Client: The target is the excreted virulence factor EspC from an unclassified Nocardioides, with this sequence: MVTVAAAAQALTADAERWTGVSEALGKAASAVGGLAVASGDFPSRGSVDTLYPSLMEKVTGLLVSGRNEAKEVSDELLDVKRVITSADENAKASIEQFWDYTF

The starting design is a 72-residue minibinder: MRKEKKKEAKKEVKEAIKLIKKYGGKSPDGKKLLKYASAFLSFLDLFDDDDDDDFDEEEIEAAEEAIKDALS

In silico complex, binder last:
């Protein structure tokens, strides 16, 4: 049987994992972006001098997009946590209010 | 290309690939990232040598075709 507290703890743990994924993707995006300053190292064969910058841009863009998506997953998990915790608190408050009024 | 920046980029991209395979490898953007990042790492290995004159032309052509295919 899963309690509200146990579910909230599991949601927090999952949100932290997704934040970690988001941070790793952001670090990768920054590292790839740092390579762009070394343009003089490209070989001048075929289309490499035009294709490589395009590949770097696509990799960086997808890494940033993945970072943002992972952060959104983390935020959604924390929103679910807030909802289930707030519903439990509202139920407790309603019971206490009824009790006080009756007595 | 500076060795420390290239080494760091390879490490961070490899870690990102591992995470995408684990959590997002089935999404369309996840699959594209795995494809592009694999081509990126292969291309980066061509510049891993201390001697730029030792490029394998067959490896360069294969990397070029993979990039063209990924970008099409």
């Amino acid at each position: 049987m899963v309690t509200v507290a146990a579910a909230a703890q599991a949601l927090t743990a999952d949100a932290e994992r997704w934040t970690g994924v988001s941070e790793a993707l952001g670090k990768a995006a920054s590292a790839v972006g740092g390579l762009a300053v070394a343009s003089g190292d490209f070989p001048s064969r075929g289309s490499v001098d035009t294709l490589y910058p395009s590949l770097m841009e696509k990799v960086t863009g997808l890494l940033v997009s993945g970072r943002n998506e992972a952060k959104e997953v983390s935020d959604e998990l924390l929103d679910v946590k807030r909802v289930i915790t707030s519903a439990d608190e509202n139920a407790k408050a309603s019971i206490e209010q009824f009790w006080d009024y009756t007595f | 290309m500076r060795k420390e920046k290239k080494k760091e980029a390879k490490k961070e991209v490899k870690e990102a690939i591992k995470l995408i395979k684990k959590y997002g490898g089935k999404s369309p953007d996840g699959k594209k990232l795995l494809k592009y990042a694999s081509a990126f790492l292969s291309f980066l290995d061509l510049f891993d040598d201390d001697d730029d004159d030792d490029f394998d032309e067959e490896e360069i052509e294969a990397a070029e075709e993979a990039i063209k295919d990924a970008l099409s």

Where does it sit?

Consultant: Its three helices cover a largely hydrophobic surface. Helix 1 follows the target from Trp18 to Leu35. Helix 2 meets target residues including Val32, Tyr52, Leu55 and Leu62, and helix 3 reaches the target's Leu51 and the loop around Ser47. Every structure we discuss, and every gain or loss, is a computational estimate rather than a measurement.

Client: Would swapping the starting design for the F43V mutant improve our hit?

Consultant: Yes, a predicted improvement. Phe43, on binder helix 2, touches the target's Val48 and Tyr52. Valine keeps only Tyr52, but the binder's Ile67 now reaches that tyrosine too. Removing the bulky ring may let the neighboring helices settle better around it. This mutant becomes the current lead.

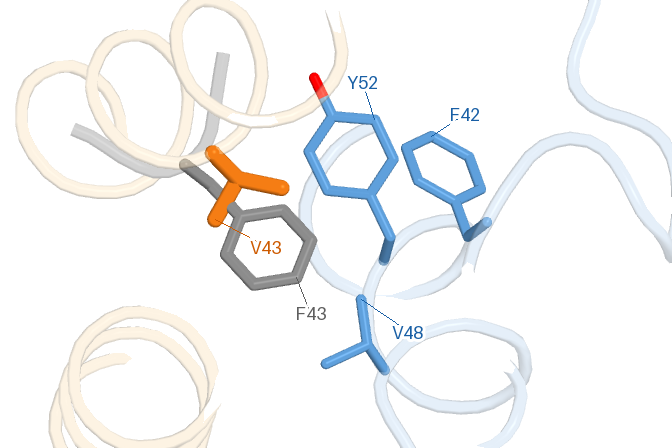
F43V near target Phe42, Val48 and Tyr52, with the old side chain gray, the new one orange and target residues blue. Only one of the repeated predictions is pictured each time, with dashes for its possible hydrogen bonds; the discussion ignores those that don't recur across predictions.

Client: In the model, does E12I tighten or loosen the complex?

Consultant: It loosens the modelled complex. Glu12, on binder helix 1, lies against the target's Lys27, Ala28 and Ala31, and the mutant cannot be placed reliably. Glutamate may suit this spot because its carbon chain can cover the alanines while its charged tip stays in water near the lysine.

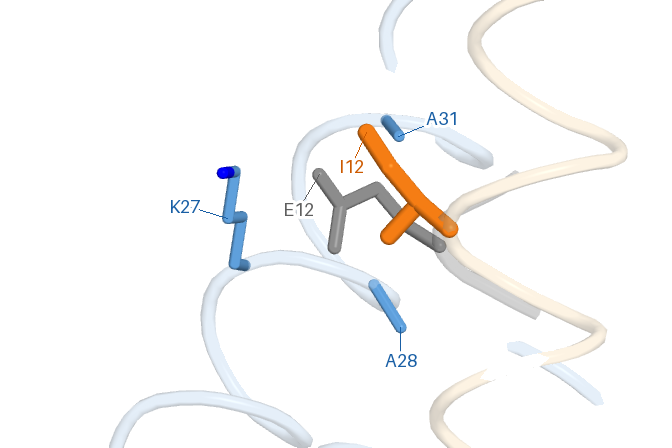
E12I beside target Lys27, Ala28 and Ala31.

Client: Is I67T an upgrade?

Consultant: No, a large predicted downgrade. From binder helix 3, Ile67 nestles among the target's Leu51, Tyr52 and Leu55. With threonine, no trustworthy arrangement emerges. A shorter side chain bearing a hydroxyl is probably a poor match for that greasy patch.

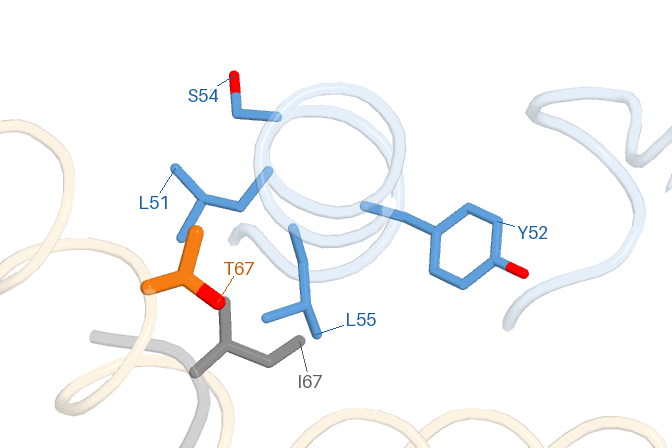
I67T among target Leu51, Tyr52, Ser54 and Leu55.

Client: Would trading the current lead for the I67V mutant help?

Consultant: No, a major setback is predicted, and the binding mode is again uncertain. Valine is nonpolar and only one carbon shorter than isoleucine, so polarity alone cannot explain both results. The binder seems to need isoleucine's reach toward the target's Leu51, Tyr52 and Leu55.

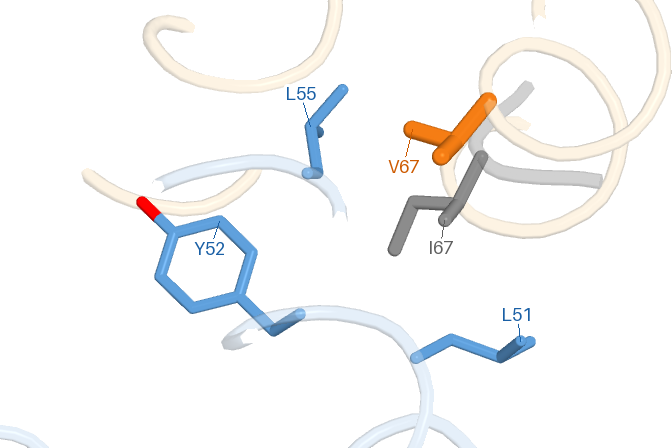
I67V laid onto the earlier design's pose, with target Leu51, Tyr52 and Leu55.

Client: Does A9F make the modelled complex tighter or looser?

Consultant: Much looser, by prediction. Ala9, on binder helix 1, rests against the target's Ala31 and Leu35, and the mutant finds no dependable fit. Alanine lets helices approach closely, so a phenyl ring here may wedge them apart.

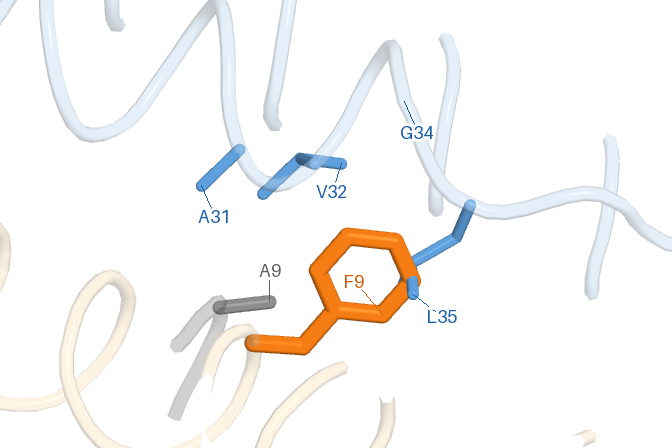
A9F laid onto the earlier design's pose, with target Ala31, Val32, Gly34 and Leu35.

Client: Does Y36W count as an upgrade?

Consultant: No, it is computed to be a steep downgrade. Tyr36, on binder helix 2, spans the target's Leu55, Lys58 and Leu62. The mutant's contacts cannot be assigned with confidence. Tryptophan is still aromatic, but its wider rings may not fit, and it lacks tyrosine's hydroxyl.

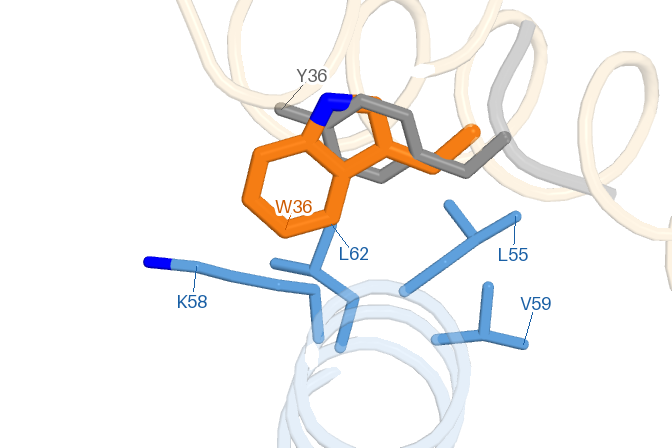
Y36W against target Leu55, Lys58, Val59 and Leu62.

Client: Would we do better with the L19S mutant?

Consultant: No, expect a large setback. Leu19, on binder helix 1, covers the target's Val21, and with serine the docking becomes uncertain. A small polar residue presumably leaves that valine exposed, and it may also weaken the binder's helix.

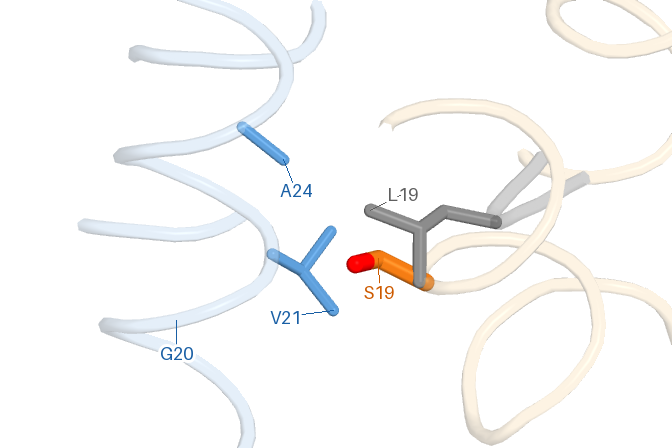
L19S near target Gly20, Val21 and Ala24.

Client: Is E64I predicted to tighten or loosen the complex?

Consultant: The prediction loosens it greatly. In the current lead, Glu64 on helix 3 lies against Gly46 in the target's loop, and in the starting design it hydrogen-bonds to the target's Ser47. The mutant has no reliable placement. Isoleucine cannot make such side-chain bonds, which probably suits it poorly to an exposed loop backbone.

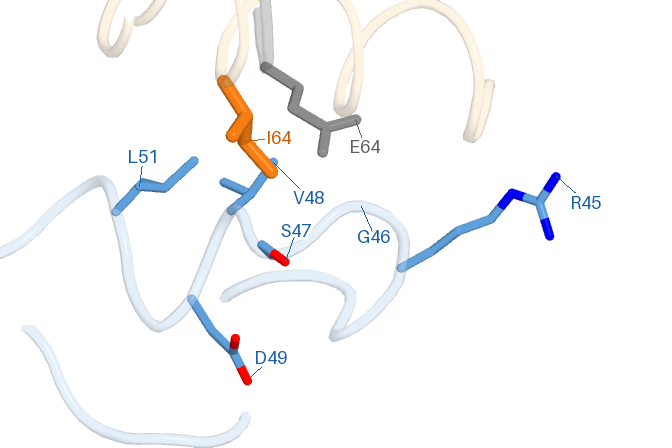
E64I laid onto the earlier design's pose, with target residues including Arg45, Gly46 and Ser47.

Client: Is Y36V a step up?

Consultant: No, a big step down in the prediction, with no clear binding geometry. Valine is probably too short to cover the target's Leu55, Lys58 and Leu62 as the binder's Tyr36 does.

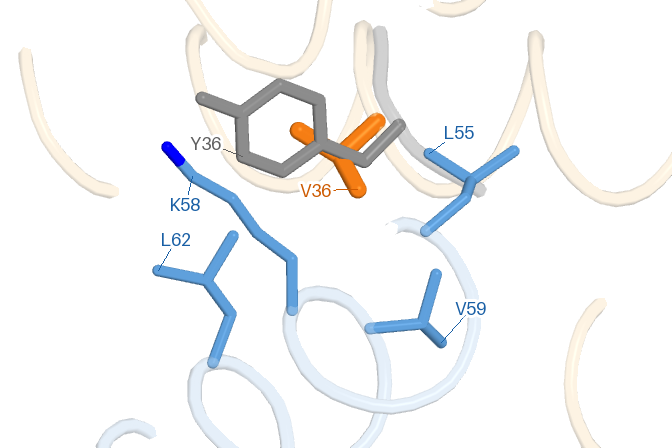
Y36V facing target Leu55, Lys58, Val59 and Leu62.

Client: Would switching to the A37W mutant improve our hit?

Consultant: No, a predicted setback. Ala37, on binder helix 2, only grazes the target's Val59, and tryptophan leaves the complex poorly defined. A light contact need not mean spare room, and the large rings may simply crowd the interface.

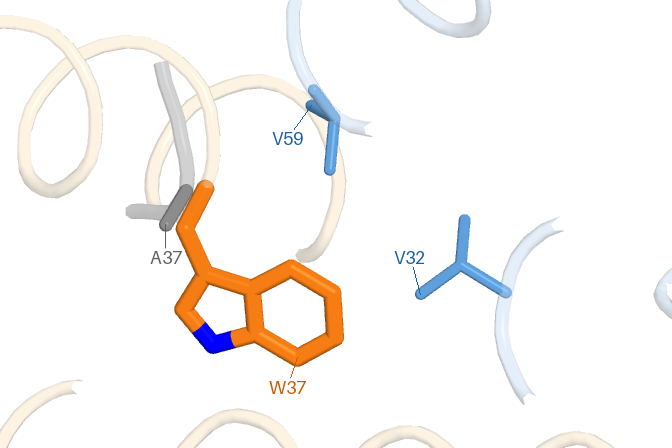
A37W near target Val32 and Val59.

Client: In the model, does V43L strengthen or weaken the complex?

Consultant: It weakens the modelled complex. Leucine keeps valine's contact with the target's Tyr52 and adds the target's Phe42, but the binder's Ile67 loses touch with that tyrosine. Since valine outperforms both leucine and phenylalanine, a compact side chain seems to matter more here than extra reach.

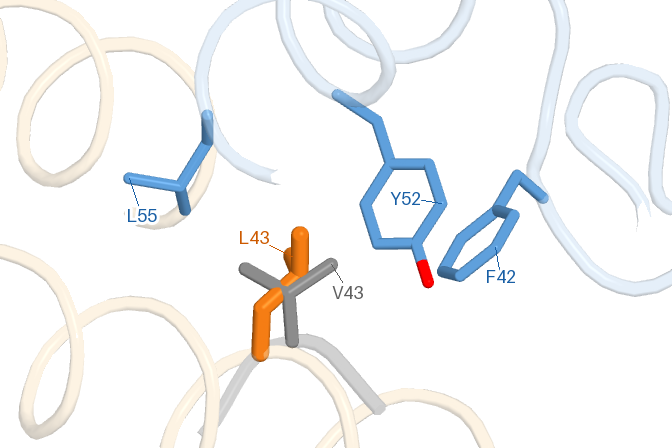
V43L among target Phe42, Tyr52 and Leu55.

Client: Is L33V an upgrade?

Consultant: No, a severe computed downgrade. Leu33, on binder helix 2, meets the target's Leu62 and Leu63, whereas the mutant cannot be positioned with confidence. Valine is shorter and less comfortable in a helix, and either could contribute.

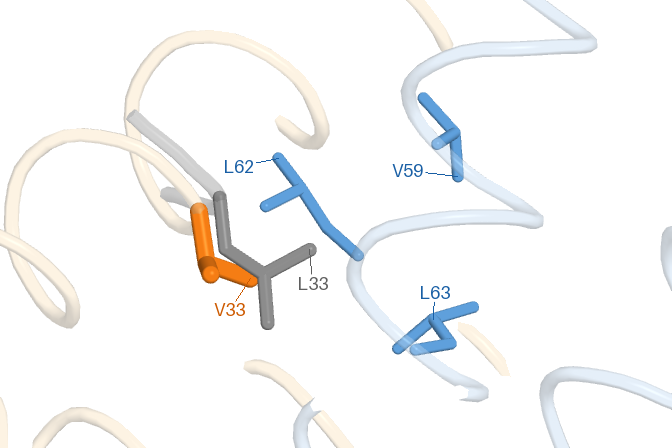
L33V beside target Val59, Leu62 and Leu63.

Client: Would the Y23W mutant improve on the current lead?

Consultant: No, the prediction is a setback. At this position on binder helix 1, tyrosine and tryptophan both touch the target's Arg17, Trp18 and Val21. The contacts do not explain the difference.

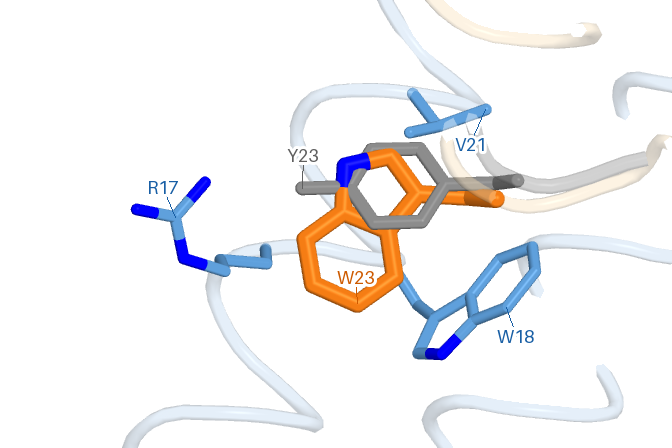
Y23W against target Arg17, Trp18 and Val21.

Client: Does Y36L tighten or loosen the computed complex?

Consultant: It loosens the computed complex sharply, leaving no credible arrangement. Leucine is hydrophobic and favors helices, yet it fares badly, as tryptophan and valine do. That suggests the surface formed by the target's Leu55, Lys58 and Leu62 prefers tyrosine's particular shape, and perhaps its polar tip.

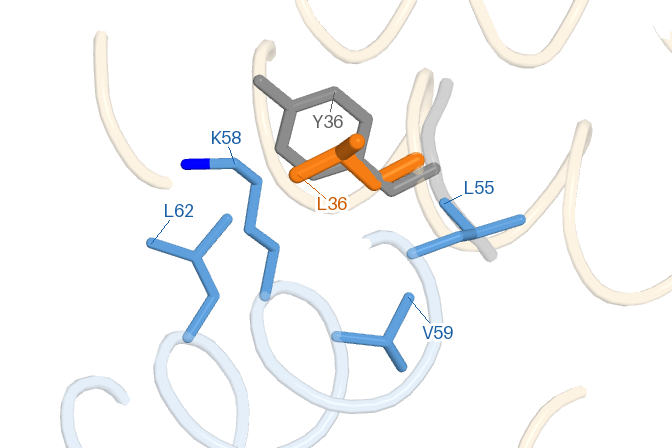
Y36L alongside target Leu55, Lys58, Val59 and Leu62.

Client: Would E64K be an upgrade?

Consultant: No, a predicted downgrade, though milder than E64I. Lysine keeps glutamate's contact with the target's Gly46 and also reaches its Val48. A flexible polar chain seems better tolerated than isoleucine, but lysine cannot accept hydrogen bonds from the loop as glutamate can.

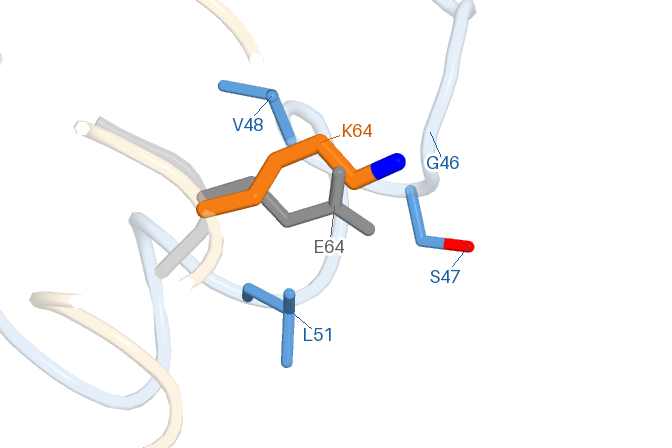
E64K near target Gly46, Ser47, Val48 and Leu51.

Client: Would replacing the current lead with the I60F mutant help?

Consultant: No, a large setback is expected. Ile60, on binder helix 3, leans on Pro43 in the target's loop, and the mutant's placement is unresolved. Aromatic rings often pair well with proline, but this one may be too bulky for the space.

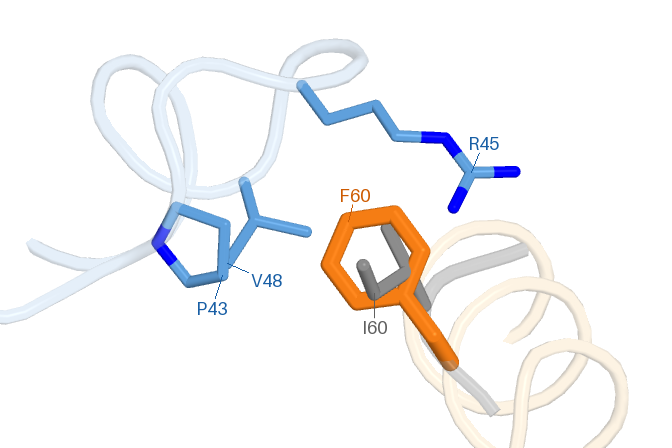
I60F beside target Pro43, Arg45 and Val48.

Client: In the model, does K6R tighten or loosen the complex?

Consultant: It tightens the modelled complex. On binder helix 1, lysine and arginine alike only brush the target's Leu35, so the direct contact offers no explanation. The changes lie elsewhere: binder Tyr36 gains target Val59, binder Val43 gains target Val48, and binder Leu46 gains target Pro43. Meanwhile binder Phe40 loses target Leu55 and Met56, and binder Phe47 loses target Pro43. The binder may be seated a little differently. K6R joins F43V in the current lead.

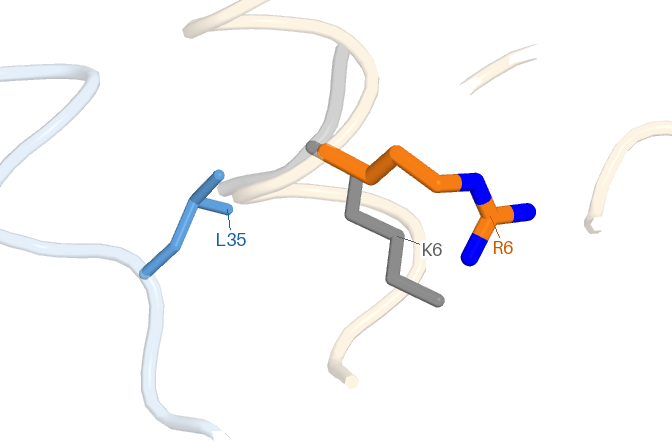
K6R near target Leu35.

Client: Is F40L an upgrade?

Consultant: Yes, a predicted upgrade. In the current lead, Phe40 on helix 2 touches the target's Val32, Leu35 and Tyr52. Leucine keeps Val32, gives up the others and picks up the target's Val59, which the binder's Tyr36 releases. A smaller hydrophobic side chain may fit more easily between the target's helices. F40L is carried forward.

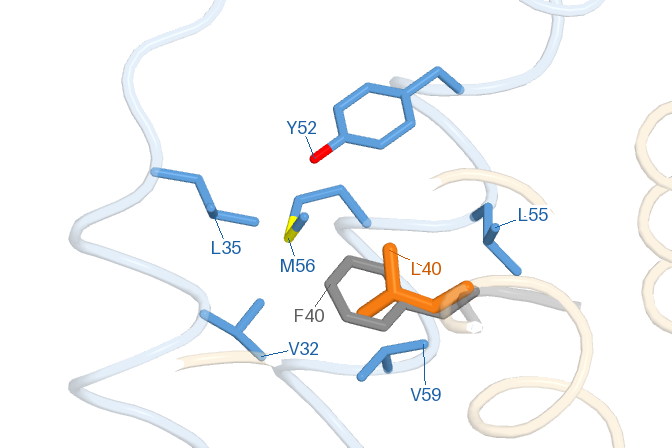
F40L among target Val32, Leu35, Tyr52, Leu55, Met56 and Val59.

Client: Which design comes out best overall?

Consultant: The one carrying K6R, F40L and F43V. It is predicted to be far better than the start, with a confidently modelled interface. Its sequence is: MRKEKRKEAKKEVKEAIKLIKKYGGKSPDGKKLLKYASALLSVLDLFDDDDDDDFDEEEIEAAEEAIKDALS

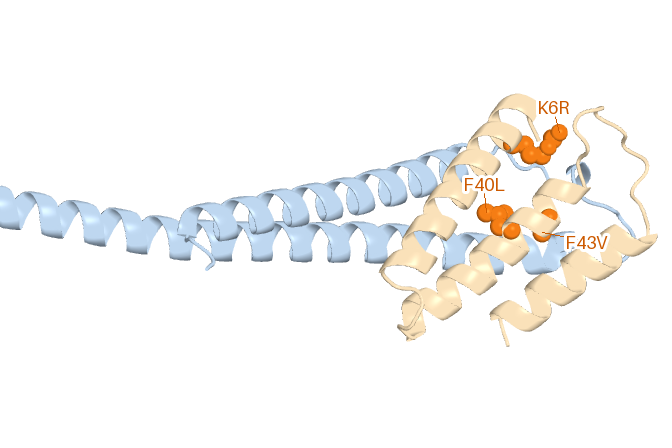
The whole final complex, with the target pale blue, the binder pale orange and the side chains that differ from the start as orange spheres.

Client: So what does this target want from a binder?

Consultant: The predictions favor a hydrophobic face with carefully sized side chains. At its center, binder Leu40 meets target Val32 and Val59, and binder Val43 meets target Val48 and Tyr52, each preferred over phenylalanine. Around them, keep binder Leu33 against target Leu62 and Leu63, binder Tyr36 across target Leu55, Lys58 and Leu62, and binder Ile67 on target Leu51 and Leu55.

On binder helix 1, they favor a small Ala9, with Leu19 and Tyr23 covering the target's Val21. Arginine is preferred at binder position 6, for reasons that remain unclear. Glutamate suits the polar margins: binder Glu12 lies beside target Lys27, and binder Glu64 hydrogen-bonds to target Ser47. The final model also has a salt bridge from binder Glu57 to target Arg45, though no mutation tests it.

The predictions argue against large aromatics at binder positions 9, 37 and 60, tryptophan in place of Tyr23 or Tyr36, and shorter side chains at 19, 33, 36 and 67. They also disfavor isoleucine at 12 or 64 and lysine at 64. On this surface, a close fit appears to count for more than added bulk.